The antibody Fv covers a mostly helical surface of the dimethylamine monooxygenase subunit DmmA-like C-terminal domain-containing protein from Bacillaceae, where charged residues lie beside leucines and a neighboring patch of phenylalanines. All structures and binding effects here are computed; none is measured.

Target: MNNLIVDQASFIDGKRKYLICANHRGRELIQPILEKLLEKNYSFDFVFIGFDSTPEQIQTNIKTWLQNQKMGSYLYIALSKEELKNLRPMIEDVGFFEDEVQYVGYGELNSKVFCCRCHSITEVKNLEFGREIKCQNCHLLLSVSDHYSAHYDAYLGNVAIL

Starting design: VH: EVQLVQSGAEVKKPGASVKVSCKASGYNITKVPTHWVRQAPGQGLEWIGGIDVGNDKTFYRRKFQGRVTMTADTSTSTVYMELSSLRSEDTAVYYCARLKVYTFALGYWGQGTLVTVSS VL: DVQVTQSPSSLSASVGDRVTITCRSSESPPDPNAIDELSWYLHKPGKAPQLLIYEASLRVSGVPDRFSGSGSGTDFTLTISSLQPEDFATYYCQQYLKNQGTFGQGTKVEIK

Binder residues are marked HC (heavy chain) or LC (light chain), and numbering is sequential along each chain. At the start, CDR-H3 meets both kinds of surface: HC R98 and HC K100 form salt bridges with target E35 and E28, while HC V101 rests on target L34 and L38, and HC Y102 on target F44 and F46. CDR-L2 covers target H24, R25, R27 and E28, and CDR-L1 reaches target F48 and F51.

The first variant, LC V60R, seems to hurt predicted binding. The valine in CDR-L2 only grazes target E28. An arginine could in principle pair with that glutamate, but it cannot be placed reliably, so the contacts leave the loss unexplained.

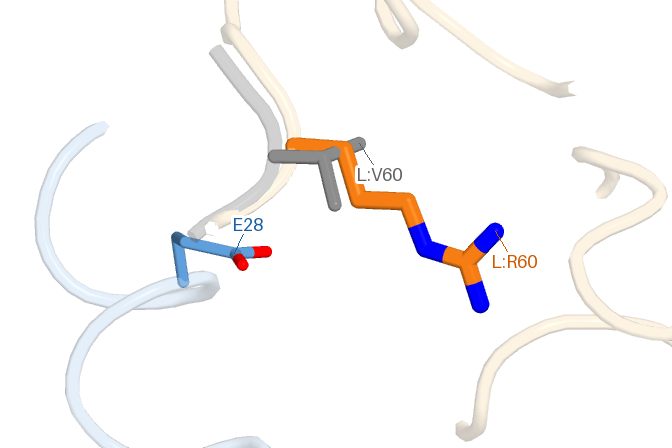
LC V60R beside target E28, with the old side chain gray, the new one orange and target residues blue. Each close-up shows one of several predicted models, with close polar atoms joined by dashes; the text counts only contacts that most of the models share.

Following HC K100R/LC L58F, the modelled complex is less stable. The lysine pairs with target E28 and leans on Q31, and the leucine lies against target H24 and R25. Neither replacement has a dependable pose. Both add bulk, which may fit poorly at either site.

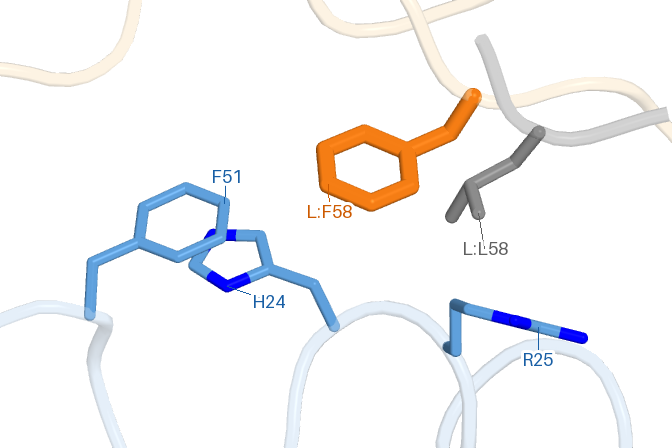
LC L58F with target H24, R25 and F51.

HC Y102T/LC N33R is predicted to be strongly affinity-reducing. The tyrosine sets its ring against target F44 and F46 and makes a backbone hydrogen bond with R27, whereas the asparagine only skims target F51 and D52. The new contacts are uncertain. Threonine is probably too small to replace the ring, though the arginine may also contribute.

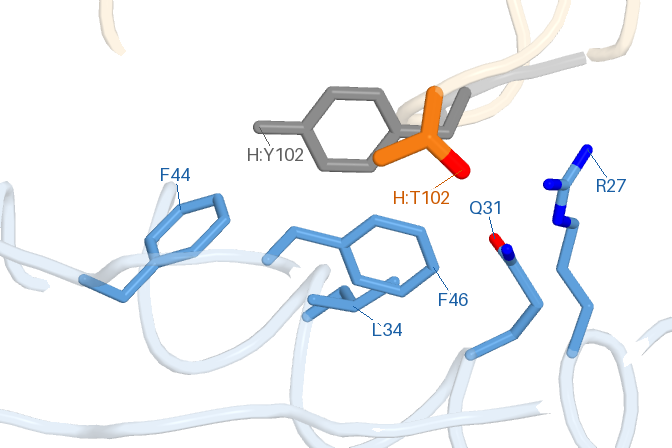
HC Y102T with target R27, Q31, L34, F44 and F46.

With HC Y102F/LC L58F, the computed complex seems far more loosely bound. One mutation removes the hydroxyl from the ring facing target F44 and F46, and the other introduces a ring by target H24 and R25. Neither side chain is placed with confidence, and their effects cannot be separated.

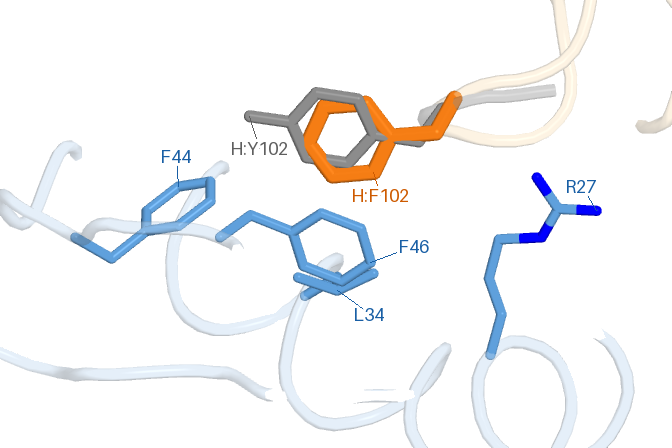
HC Y102F with target R27, L34, F44 and F46.

LC I35L seems not to matter for predicted binding. This CDR-L1 residue keeps its contact with target F51 and trades target F48 for H24, apparently an even exchange between similar hydrophobic side chains. The starting design remains the running best.

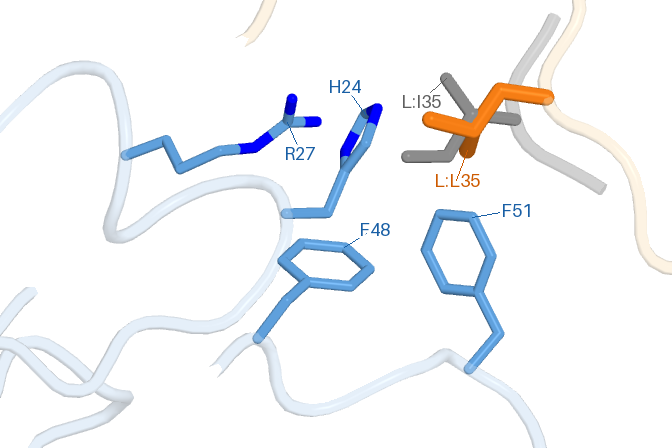
LC I35L with target H24, R27, F48 and F51.

Following HC K31D, the complex is predicted to be much less stable. The CDR-H1 lysine rests against target L38, presumably through its hydrocarbon stem. Aspartate has no reliable pose, but its short, negatively charged side chain is likely a poor partner for leucine.

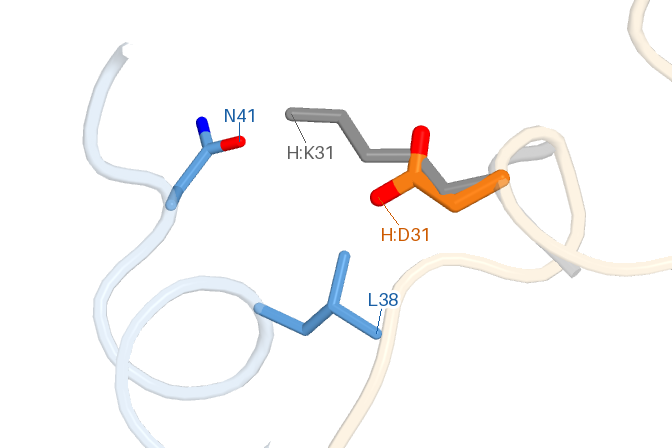
HC K31D laid onto the earlier design's pose, with target L38 and N41.

HC K100I is predicted to be affinity-enhancing and becomes the running best. Isoleucine keeps the contact with target Q31 and gives up the salt bridge to target E28, which LC Y54 also releases. HC Y27 and HC V32 take over from HC V101 on target L38, and HC E1 gains a backbone hydrogen bond with target E39. The heavy chain seems to settle differently, in a way that outweighs the lost charge pair.

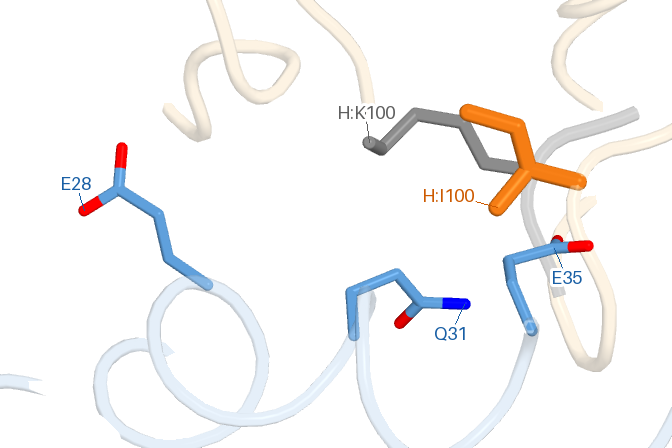
HC K100I with target E28, Q31 and E35.

With HC Y102F/LC L58Y added, the modelled complex seems far more loosely bound. In the running best, the tyrosine contacts target L34, F44 and F46, and the leucine contacts target H24 and E28. The new arrangement is unresolved. Hydroxyl loss is again coupled to an aromatic ring in CDR-L2, so either could be responsible.

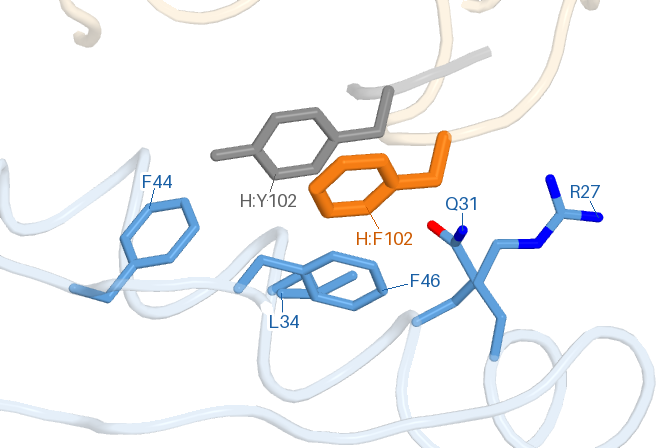
HC Y102F with target R27, Q31, L34, F44 and F46.

LC N33H/LC R59G seems to hurt predicted binding badly. The asparagine now touches target D52, and the arginine makes a backbone hydrogen bond with target E28. Glycine may loosen CDR-L2, or histidine may fit poorly in CDR-L1, but no trustworthy pose distinguishes these explanations.

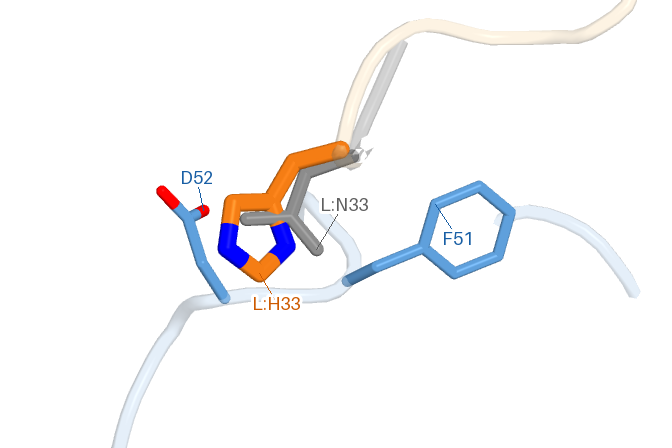
LC N33H laid onto the earlier design's pose, with target F51 and D52.

Following HC T34V/LC S57D, the computed complex is more stable, and both mutations are carried forward. HC position 34 has no persistent target contact before or after. The serine only brushes target H24 and E28, while the aspartate hydrogen-bonds to H24 in place of LC E55. LC L58 gains target R25, and HC V101 replaces HC Y27 on target L38. A carboxylate plausibly suits this histidine- and arginine-bearing patch, but neither mutation is tested alone.

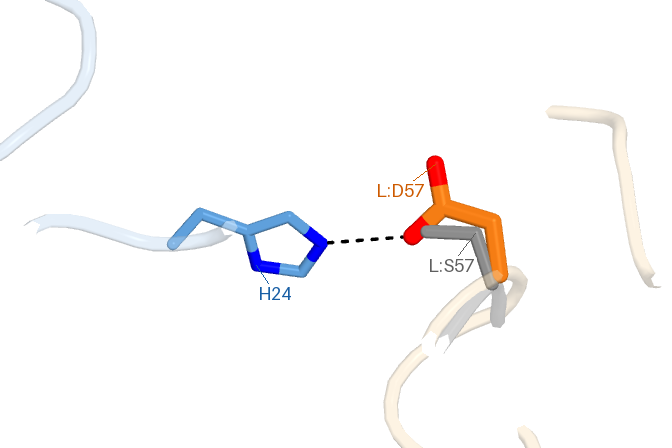
LC S57D with target H24.

HC Y108M is predicted to be affinity-reducing. The tyrosine lies against target E35 and hydrogen-bonds to it, whereas methionine has no side-chain donor and hardly reaches it. That loss likely explains the result, even though LC E55 regains a hydrogen bond to target H24.

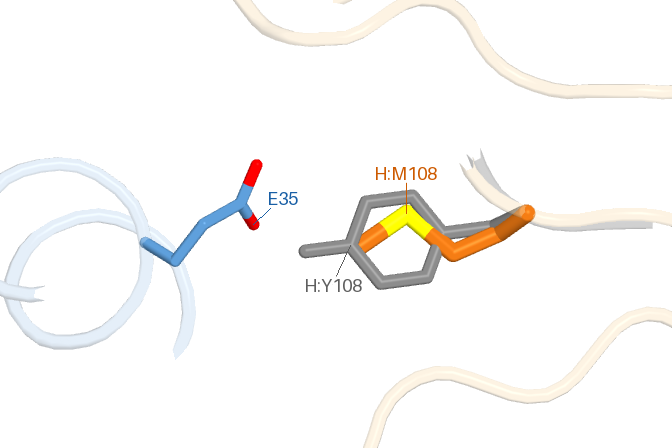
HC Y108M with target E35.

With HC T103S, the modelled complex seems more tightly bound, and this variant becomes the running best. Both side chains make only glancing contact with target R27, so local contacts do not explain the gain. Elsewhere, HC Y27 returns to target L38, HC V101 adds packing against target E35 and LC E55 hydrogen-bonds to target H24, while HC I100 leaves target Q31. Removing a methyl group may let CDR-H3 seat differently.

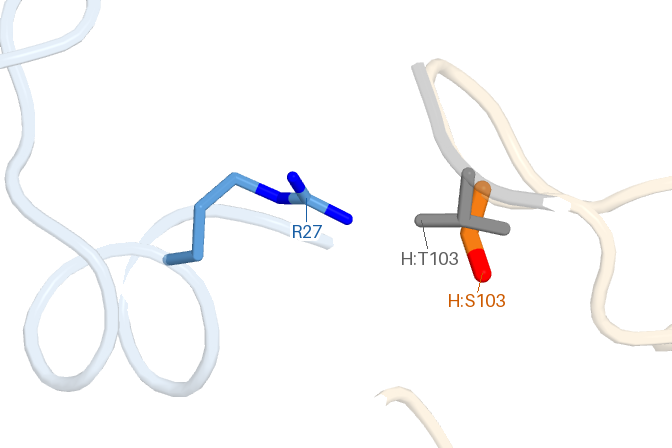
HC T103S with target R27.

HC Y27Q seems to hurt predicted binding. Both residues touch target L38, so no lost contact accounts for it. An aromatic ring probably offers the leucine a better nonpolar surface than a flexible amide does.

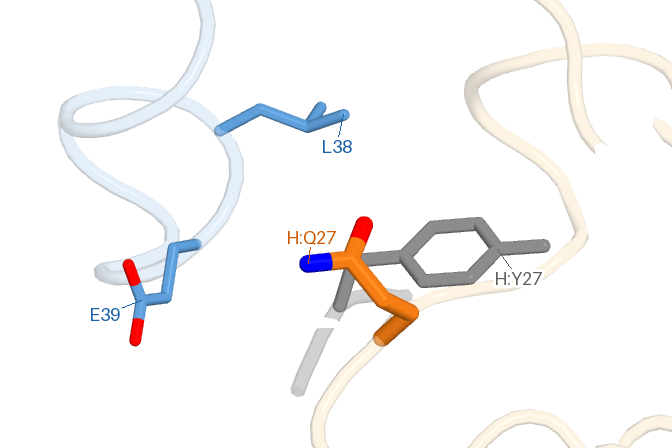
HC Y27Q with target L38 and E39.

Following LC R59H, the computed complex is about equally stable, and the running best keeps its arginine. The backbone hydrogen bond with target E28 survives the swap, which suggests that this contact does not need the arginine side chain.

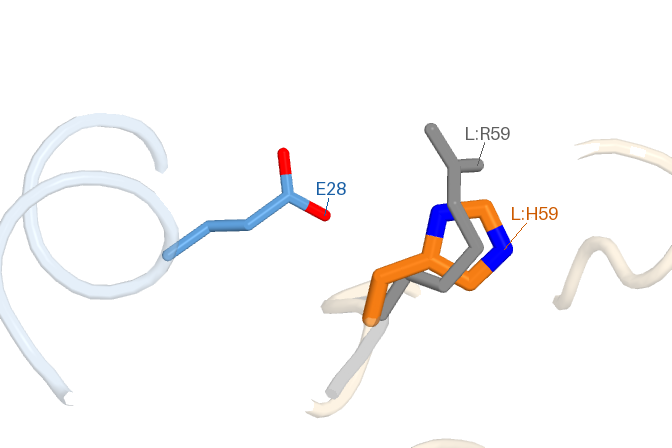
LC R59H with target E28.

LC L58Y on its own is predicted to be strongly affinity-reducing. Leucine nestles among target H24, R25 and E28, while tyrosine finds no convincing placement. A rigid ring may be too large here, consistent with the losses in every variant carrying phenylalanine or tyrosine at this position. The earlier paired losses therefore cannot be pinned on HC Y102F.

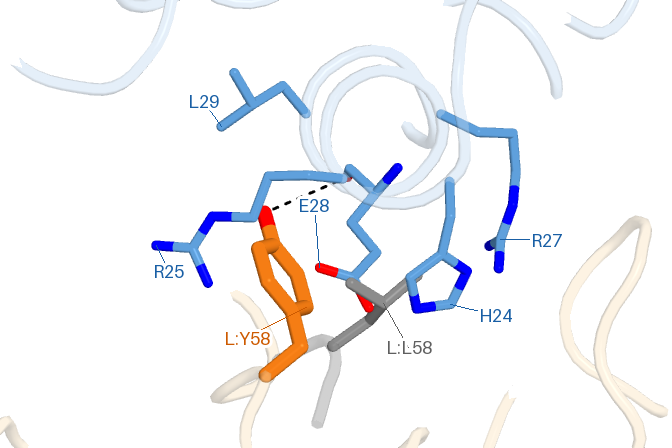
LC L58Y with target H24, R25, R27, E28 and L29.

With HC V101E, the modelled complex seems far more loosely bound. The valine sits against target L34, E35 and L38, with backbone hydrogen bonds to target Q31 and E35. The glutamate's position is uncertain, but it would probably bring a negative charge against the leucines and close to another carboxylate.

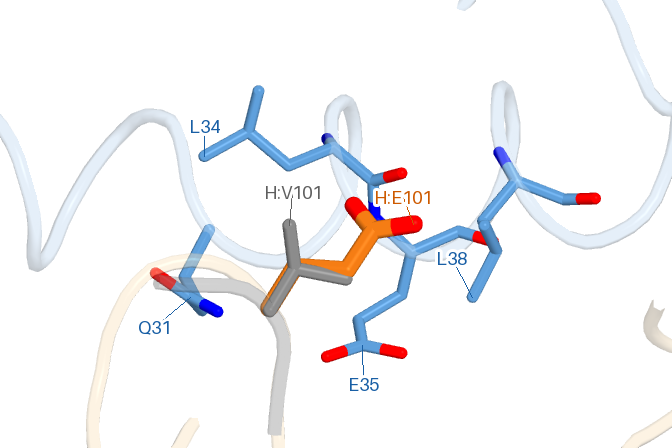
HC V101E laid onto the earlier design's pose, with target Q31, L34, E35 and L38.

The best design overall carries HC T34V/K100I/T103S and LC S57D. It is predicted to bind far better than the start, with moderate confidence in the modelled interface.

Final design: VH: EVQLVQSGAEVKKPGASVKVSCKASGYNITKVPVHWVRQAPGQGLEWIGGIDVGNDKTFYRRKFQGRVTMTADTSTSTVYMELSSLRSEDTAVYYCARLIVYSFALGYWGQGTLVTVSS VL: DVQVTQSPSSLSASVGDRVTITCRSSESPPDPNAIDELSWYLHKPGKAPQLLIYEADLRVSGVPDRFSGSGSGTDFTLTISSLQPEDFATYYCQQYLKNQGTFGQGTKVEIK

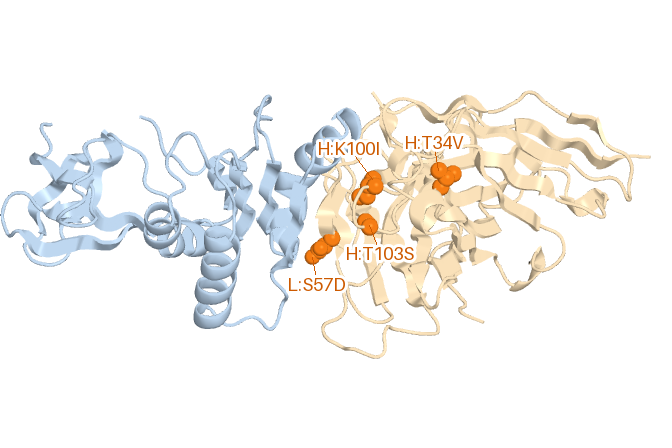
The whole final complex, with the target pale blue, the binder pale orange and side chains that differ from the start as orange spheres.

Against this target, the predictions favor nonpolar cover for the leucines and phenylalanines, flanked by matched polar partners. HC V101 supplies a compact hydrophobic side chain at target L34 and L38, and the ring of HC Y27, the long side chain of HC K31 and HC V32 also gather at L38. HC Y102 covers target F44 and F46, although its role is never tested alone. At LC position 35, either isoleucine or leucine serves against target F51.

Target E35 is best met by a hydrogen-bond donor such as HC Y108, alongside the salt bridge from HC R98. Target E28 can do without its salt bridge, since isoleucine is preferred to lysine at HC position 100. Nearby, serine is preferred to threonine at HC position 103. In the final CDR-L2, LC E55 and LC D57 both hydrogen-bond to target H24 and pair with target R27 and R25, respectively. LC L58 provides aliphatic packing, and LC position 59 keeps its backbone bond with either arginine or histidine.

The predictions disfavor acidic residues at HC positions 31 and 101, an aromatic ring at LC position 58, arginine at LC position 60, glutamine in place of HC Y27 and methionine in place of HC Y108.